Redesigning a nanobody against a META domain-containing protein

The target is a META domain-containing protein from Pedobacter chinensis: MTLSLLSCRKDKDDDKLNLYEGTWEMKSSVNGLNGVRTDYSSGNGNIIILSGSSYEIFSNHQPVTKGTFQIVQETSILTNAMKNRIIYDNSSDVRTFIEKKDNNLTLFIDAYDGPSTIYVKK

The starting nanobody, numbered sequentially rather than by an antibody scheme: EVQLVESGGGLVQAGGSLRLSCAASGSDVSTNEVGWYRQAPGKQRVVVASIDSDDEPVYSNSVKGRFTISRDNAKNTVYLQMNSLKPEDTAVYYCWLLRPFAMAYWGQGTQVTVSS

In silico complex, binder last:
């Protein structure tokens, strides 16, 4: 693995970081086991702010955590296709995938019957 | 740093029981969704049970009525009581903790082997 190839990919990864920039408030969640959807009212205060390569998370209007994130492409077991994965704080944890469509952001865990959550841009 | 350590796996005959434990540190089990998933040899990972901050458990159809998820908030520990075990339950079991915005963590896993 050469440093120059990683540098080129970092430039592309910066463009993907811009794709998700914004303030995102929780809109709904779906439990993967039973399909039950929970809806959240506007102004609920469950927010992630994505800015540059940094994130800050609020729960019920209170700051919870902040740190850095990366966007990389990996193959999802749910789709068997390359998708954008968000990695918080250089963690090698459970694979969380991120998708944006219009003003909606969907985060889901890459496991059969895993949970998903939809956020709306504020 | 969130850490999850599973224990309680082992070899058991069909019809038997096991109780799995998952000790958490760096995040509270009381305020997050926690759960268990398993991965059998040659298969993909699948969620089998979860419990949210409202203490509402949900189970996959394959384990409903046989497995019970619970937590002890004072010990910051999640449990999976597995009864009426079947050979098809043989897998590595992982607990997971889901912080907001799909920040998920899993442990190293504990092996459950159910012999016929």
């Amino acid at each position: 693995m050469t440093l120059s190839l990683l540098s080129c990919r970092k430039d592309k990864d910066d463009d993907k970081l811009n794709l998700y920039e914004g303030t995102w408030e929780m809109k709904s969640s779906v439990n993967g086991l039973n399909g039950v959807r929970t809806d959240y009212s506007s102004g609920n205060g469950n927010i992630i702010i994505l800015s540059g390569s940094s994130y800050e998370i609020f729960s019920n209007h209170q700051p919870v955590t902040k740190g850095t994130f990366q966007i990389v492409q990996e193959t999802s077991i749910l789709t068997n296709a390359m998708k954008n994965r968000i990695i918080y704080d250089n963690s090698s944890d459970v694979r969380t995938f991120i998708e944006k469509k219009d003003n909606n952001l969907t985060l889901f865990i890459d496991a059969y019957d895993g949970p998903s959550t939809i956020y709306v841009k504020k | 740093e969130v850490q999850l350590v599973e224990s309680g796996g082992g070899l058991v005959q069909a019809g038997g029981s096991l109780r799995l434990s998952c000790a958490a540190s760096g995040s509270d089990v009381s305020t997050n969704e926690v759960g268990w998933y398993r991965q059998a040899p040659g298969k993909q990972r699948v969620v089998v049970a979860s419990i949210d901050s409202d203490d509402e458990p949900v189970y996959s159809n394959s384990v409903k009525g046989r497995f019970t998820i619970s937590r002890d908030n004072a010990k910051n520990t999640v449990y999976l009581q597995m009864n009426s075990l079947k050979p098809e339950d043989t897998a590595v079991y992982y607990c997971w903790l889901l912080r907001p915005f799909a920040m998920a963590y899993w442990g190293q896993g504990t092996q459950v082997t159910v012999s016929s």

Nothing here has been measured; every structure and every effect on binding is a model's prediction.

1. Do Tyr59Met, Arg99Asn and Pro100Val make the binder weaker than the template, which for now is the starting design? Not weaker, just about equivalent in predicted binding. In CDR3, Pro100 only grazes target Ile57, whereas valine rests against target Met26 and Asn46 and forms a backbone hydrogen bond with Tyr119. Binder Arg45 also gains a salt bridge to target Asp110. Asn99 makes no lasting contact, and position 59 stays peripheral. The added contacts bring no clear benefit, so the template stands.

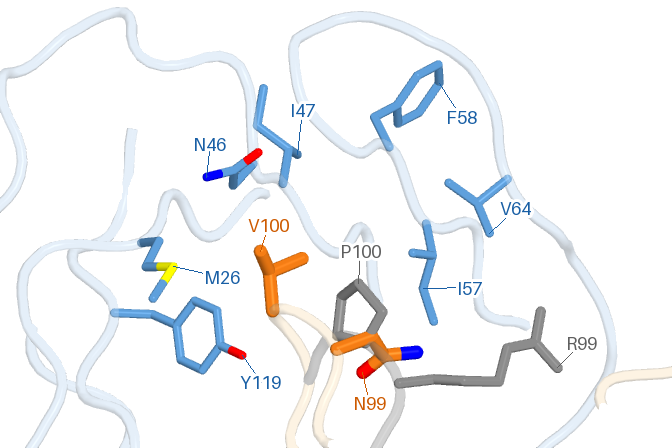
Pro100Val and Arg99Asn near target Met26, Asn46, Ile57 and Tyr119, with old side chains in gray, new ones in orange and target residues in blue. Throughout, dashed lines are the polar contacts of just the one model drawn; some don't hold up in repeat predictions, and the text doesn't count them.

2. Do Ser50Arg, Arg99Leu and Ala104Ser strengthen or weaken the complex? They weaken it in the prediction, and the template is kept. There, Ser50 in CDR2 hydrogen-bonds to target Asn31, Arg99 brushes Val64 and Thr65, and Ala104 lies against Val94 and Ile109. The mutant cannot be placed reliably on the target, so its contacts are unknown. A long arginine may fit poorly where serine sat, but no single replacement can be blamed.

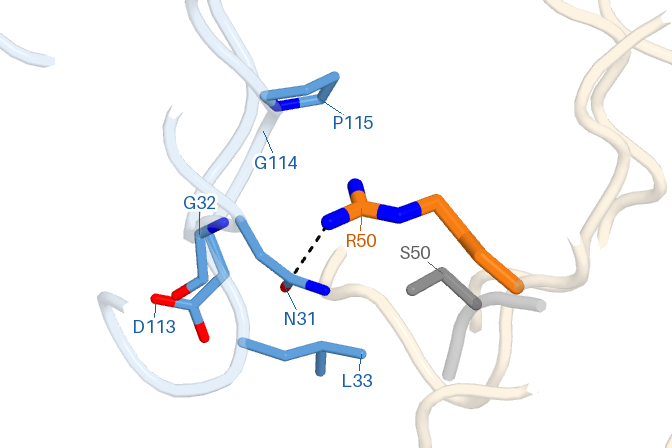
Ser50Arg beside target Asn31, Leu33 and Asp113.

3. Is the Phe101Leu mutant a poorer binder than the template? No, it is predicted to be about equivalent, and is not adopted. Phe101 in CDR3 sits among target Asn46, Ile47, Ile48, Ile57 and Tyr119. Leucine keeps Ile48 and Ile57, reaches Tyr55, Tyr88 and Leu107, and preserves the backbone hydrogen bonds to Tyr88 and Tyr119. This largely hydrophobic patch apparently has no special need for an aromatic ring.

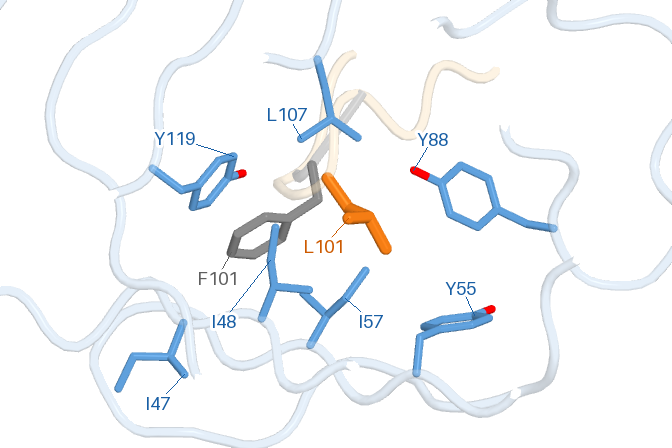
Phe101Leu among target Ile48, Tyr55, Ile57, Tyr88, Leu107 and Tyr119.

4. Might Glu33Tyr make this a weaker binder? Not weaker, just much the same in the model. Glu33 in CDR1 hardly reaches target Asn31 and Pro115, while tyrosine makes a hydrogen bond to Asn31. A bond at the rim may do little more than replace one to water, and the template keeps its glutamate.

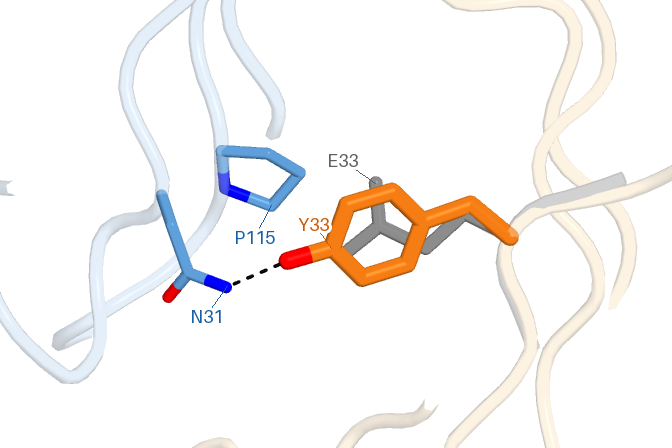
Glu33Tyr next to target Asn31 and Pro115.

5. Do Tyr59Phe, Ala102Ser and Ala104His strengthen or weaken the complex? They are predicted to weaken it, and are dropped. Position 59 still only skims target Leu33. Ser102 retains alanine's contacts with target Thr96 and Leu107 and adds a backbone hydrogen bond to Tyr119. His104 keeps Ile109 but loses Val94, and binder Val58 slips off target Asn31. More polar side chains may suit the surface around Leu107 and Ile109 poorly, though the effects cannot be separated.

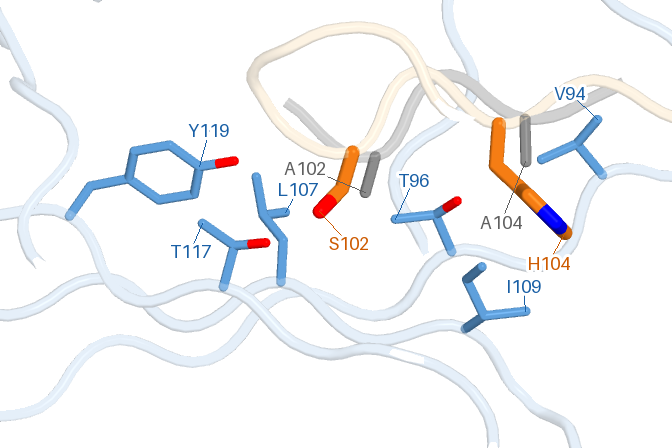
Ala102Ser and Ala104His near target Val94, Thr96, Leu107, Ile109 and Tyr119.

6. Is the mutant with Val58Ala, Phe101Gly and Ala104Gly a poorer binder than the template? No, it is predicted to be far better, and it becomes the new template. Ala58 in CDR2 keeps target Leu33 but gives up Asn31 and Asn34. Gly101 loses all of phenylalanine's packing yet holds the backbone hydrogen bonds to target Tyr88 and Tyr119. Gly104 leaves Ile109 and only grazes Ser92, Val94 and Thr96, while binder Met103 gains target Thr65. With so much packing lost, the contacts do not explain the gain. Glycine may let CDR3 settle with less strain, but the credit belongs to the set.

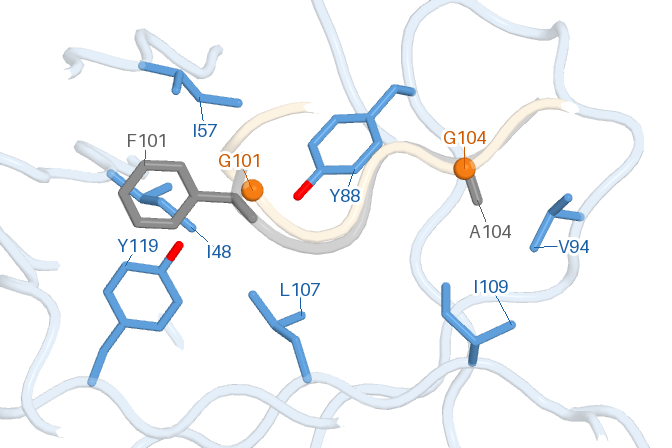
Phe101Gly and Ala104Gly near target Ile57, Tyr88, Val94, Ile109 and Tyr119.

7. Would Ala58Asp make the binder weaker? Not weaker, just about equal by prediction, so alanine stays. Aspartate keeps the packing against target Leu33, and adds hydrogen bonds to Asn31 and Asn34, whose amides suit a carboxylate. However, binder Ser50 loses its bond to Asn31, and framework Val47 loses its backbone bond to target Tyr112. The new bonds seem to be traded for old ones.

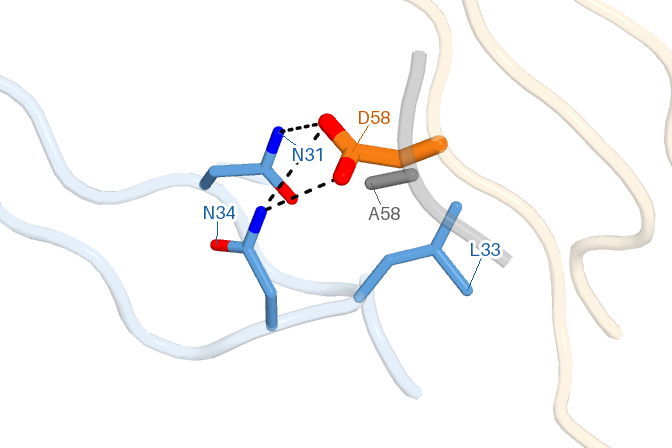
Ala58Asp beside target Asn31, Leu33 and Asn34.

8. Does Gly104Leu strengthen or weaken the complex? It does neither in the prediction, and the template is unchanged. Leucine makes a hydrophobic contact with target Ile109 that glycine lacks, while binder Tyr37 loses target Ala111. Glycine at 104 thus looks dispensable here, which suggests that the gain in mutant 6 owes more to position 58 or 101.

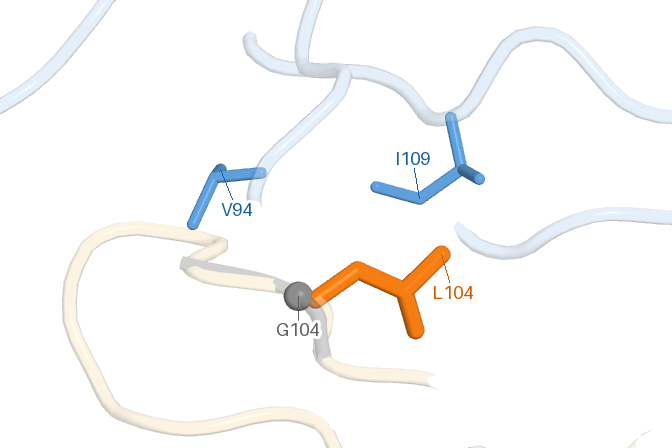
Gly104Leu near target Val94 and Ile109.

9. Is the mutant with Ser50Gln, Tyr59Trp and Gly101Ser a poorer binder than the template? Yes, far poorer in the model, and it is set aside. Gln50 leans on target Leu33 instead of hydrogen-bonding to Asn31, and Trp59 remains marginal. Ser101 touches target Ile57 but lacks glycine's backbone hydrogen bonds to Tyr88 and Tyr119. Polar anchors vanish in both CDR2 and CDR3, and either loss could account for the drop.

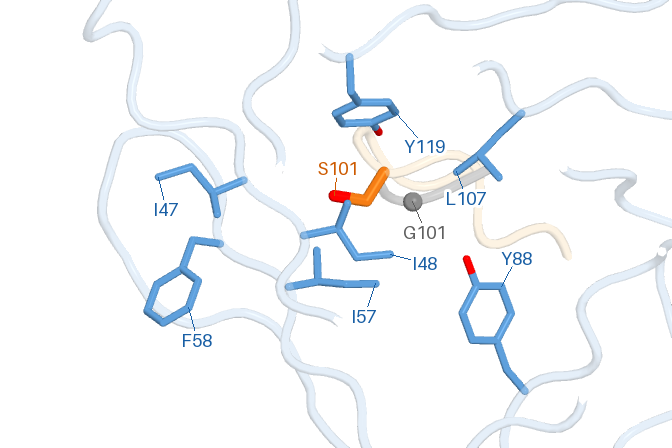
Gly101Ser near target Ile57, Tyr88 and Tyr119.

10. Do Tyr59His, Arg99Gly and Gly101Glu make this a weaker binder? Yes, a much weaker one by prediction, so the template remains. His59 and Gly99 merely brush target Leu33 and Met26, respectively. Glu101 lies against target Ile57 and Val64, poor partners for a charge, and the backbone bonds to Tyr88 and Tyr119 disappear. The nanobody shifts, with its Leu98 leaving target Ile109 and its Ala102 losing a backbone bond to Thr96. Position 101 is again a suspect, though not changed alone.

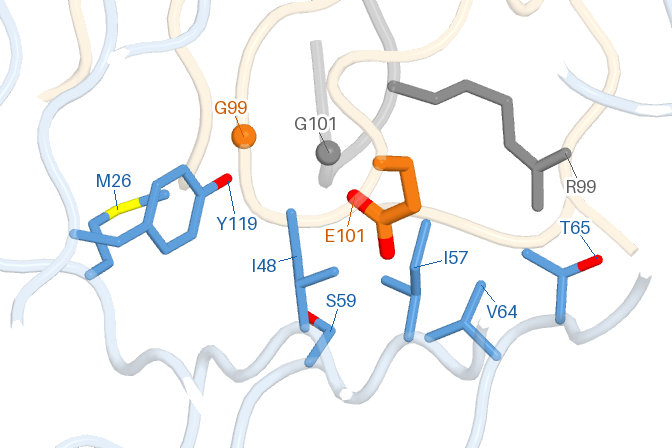
Gly101Glu and Arg99Gly near target Met26, Ile57, Val64 and Tyr119.

11. Does Glu33Asp strengthen or weaken the complex? Neither, according to the model, and it is not carried forward. The shorter acid loses glutamate's faint contact with target Asn31 and Pro115. Binder Tyr37 also loses target Ala111, and Met103 loses Ile57, at no evident cost. As with tyrosine, position 33 appears tolerant.

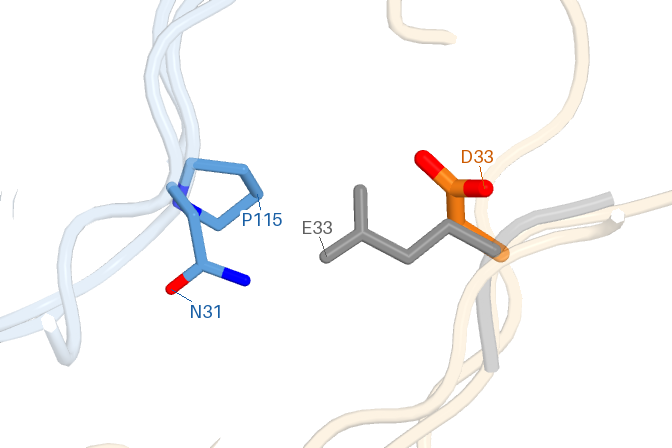
Glu33Asp near target Asn31 and Pro115.

12. Is the mutant with Glu33Val, Tyr59Phe and Pro100Lys a poorer binder than the template? No, it is predicted to be better, and it takes over as the template. Val33 has no steady contact, and Phe59 stays at the fringe of target Leu33. Lys100 packs against target Ser59 and Val64, where proline only skimmed Ile57 and Ser59. Binder Trp96 gains target Ile109 and Pro115, although Leu98 loses Ile109 and Gly101 loses its bond to Tyr88. Lysine's long, flexible side chain is a plausible source of the gain, but it is not tested alone.

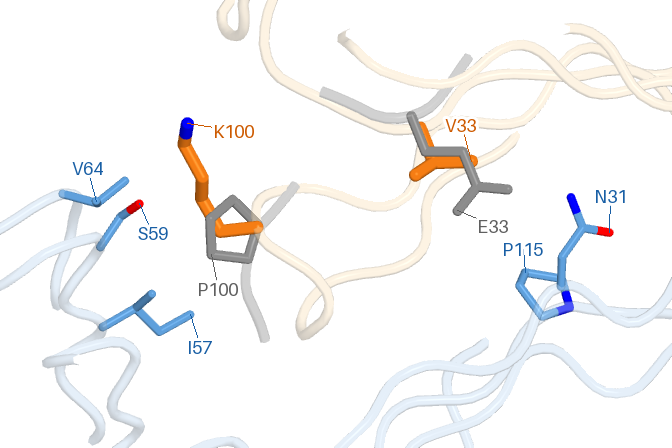
Pro100Lys and Glu33Val with target Asn31, Ile57, Ser59, Val64 and Pro115.

13. Might Trp96Met make the binder weaker? Not weaker; stronger, in fact, by prediction, and the template now carries it. At the base of CDR3, tryptophan lies against target Ile109 and Pro115, while methionine keeps only Ile109. Binder Leu98 regains Ile109, and framework Trp106 settles against target Asp93 and Val94, although Arg45 loses its salt bridge to Asp110. A slimmer, flexible hydrophobic side chain probably leaves its neighbors room to pack.

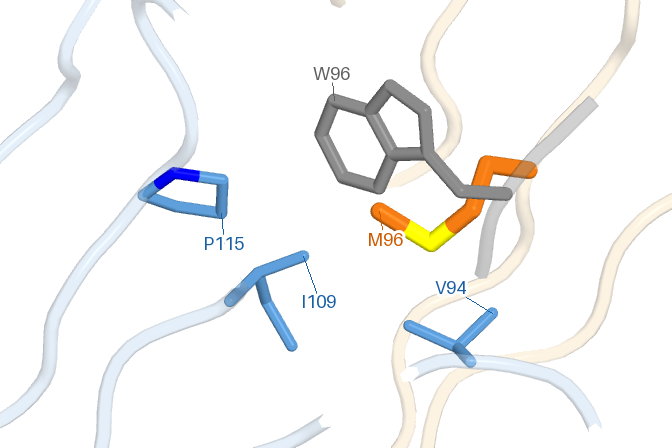
Trp96Met beside target Val94, Ile109 and Pro115.

14. Does Ser50Asp strengthen or weaken the complex? It is predicted to do neither, so serine is retained. Both side chains hydrogen-bond to target Asn31. A short polar group seems sufficient here, and the negative charge adds nothing evident.

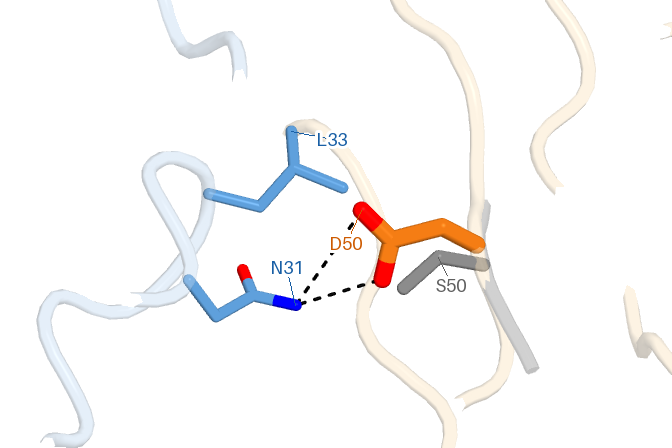
Ser50Asp beside target Asn31 and Leu33.

15. Is the Arg99Val mutant a poorer binder than the template? No, the model makes it a better binder, and it becomes the template. Arginine only brushes target Val64 and Thr65, and valine brushes Val64 alone, so the contacts offer no explanation. A compact, branched side chain may steady CDR3, or the loop may benefit from shedding a charge next to its Lys100.

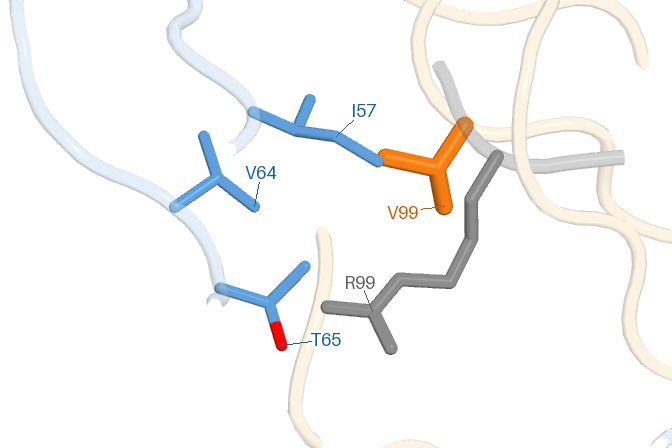
Arg99Val near target Ile57, Val64 and Thr65.

16. Would Phe59Trp, Ala102Leu and Met103Trp make this a weaker binder? Yes, weaker in the prediction, and the template stays. Trp59 still hardly meets target Leu33. Trp103 keeps methionine's contacts with target Tyr55, Ile57, Thr65 and Tyr88, and extends to Asn90 and Ser92. Leu102 packs against target Ile48 and Ile57 but forfeits the backbone hydrogen bonds that Ala102 now makes to Tyr88 and Tyr119. Binder Met96 loses target Ile109, and Lys100 loses Asn46 and Ile57. The combined bulk may push the loop out of its seat.

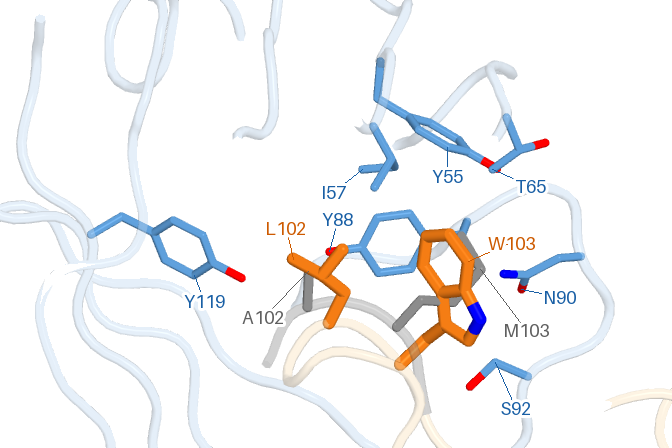
Met103Trp and Ala102Leu among target Tyr55, Ile57, Thr65, Tyr88, Asn90, Ser92 and Tyr119.

17. Do Asp52Arg, Gly101Ala and Gly104Ile strengthen or weaken the complex? They are predicted to weaken it greatly, and are not kept. In the template, Asp52 in CDR2 grazes target Thr38, Gly101 makes a backbone hydrogen bond to Tyr119, and Gly104 skims Val94. No dependable placement emerges for the mutant. Since leucine was tolerated at 104 earlier, suspicion falls more on the added methyl at 101 or the charge reversal at 52, but the cause is unresolved.

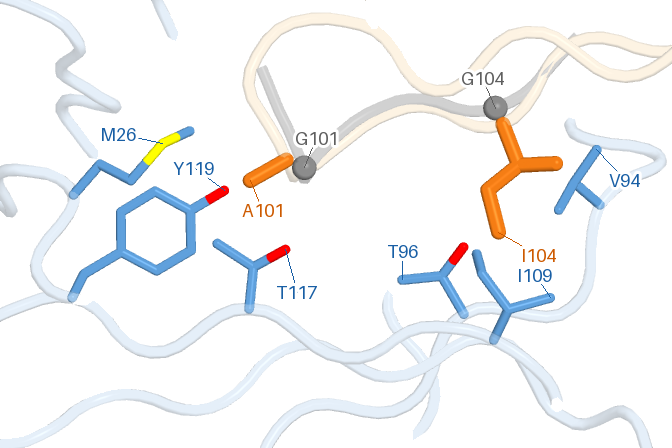
Gly101Ala and Gly104Ile, laid onto the template's pose, near target Val94, Thr96, Ile109 and Tyr119.

The best design overall is mutant 15, which carries Glu33Val, Val58Ala, Tyr59Phe, Trp96Met, Arg99Val, Pro100Lys, Phe101Gly and Ala104Gly. It is predicted to bind far better than the starting nanobody, with a confidently modelled interface.

Its sequence is: EVQLVESGGGLVQAGGSLRLSCAASGSDVSTNVVGWYRQAPGKQRVVVASIDSDDEPAFSNSVKGRFTISRDNAKNTVYLQMNSLKPEDTAVYYCMLLVKGAMGYWGQGTQVTVSS

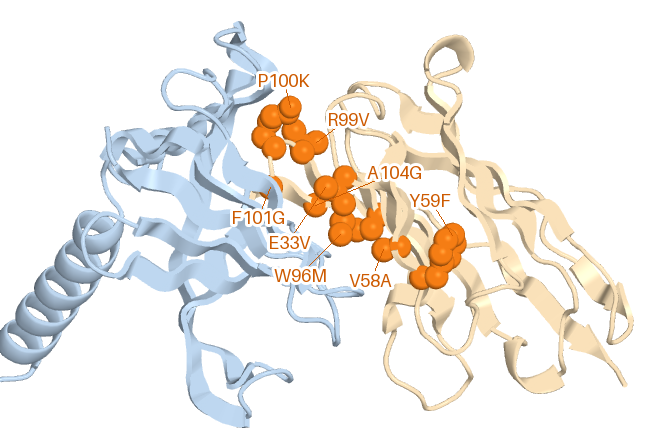
The whole final complex, with the target in pale blue, the binder in pale orange and side chains that differ from the start as orange spheres.

What does this target want from a binder? The predictions favor a CDR3 whose backbone, at positions 100 to 102, hydrogen-bonds to target Tyr119 and Tyr88. Glycine at 101 and alanine at 102 suit this arrangement. Lys100 lies along target Asn46, Ile57 and Ser59, hydrogen-bonding to the last, and Met103 covers Tyr55, Ile57, Thr65 and Tyr88. The clearest single preferences are methionine over tryptophan at 96, beside target Ile109, and valine over arginine at 99.

Around this core, the modelled interface uses hydrophobic binder residues that were never varied: Leu98 on target Ile109 and Pro115, Trp106 on Asp93 and Val94, and Val47 on Leu33 and Asp113. In CDR2, the predictions favor a short polar side chain at 50 for target Asn31, and accept alanine or aspartate at 58 against Leu33. Binder positions 33 and 59 make little contact, and 104 accepts glycine or leucine.

The predictions argue against replacing Gly101 once it is in place, adding bulk at 102 and 103 together, or putting a long side chain at 50, although each warning comes from mutants with several replacements. Extra contacts alone do not reliably improve predicted binding; leaving CDR3 room to bring its backbone against the target seems to matter more.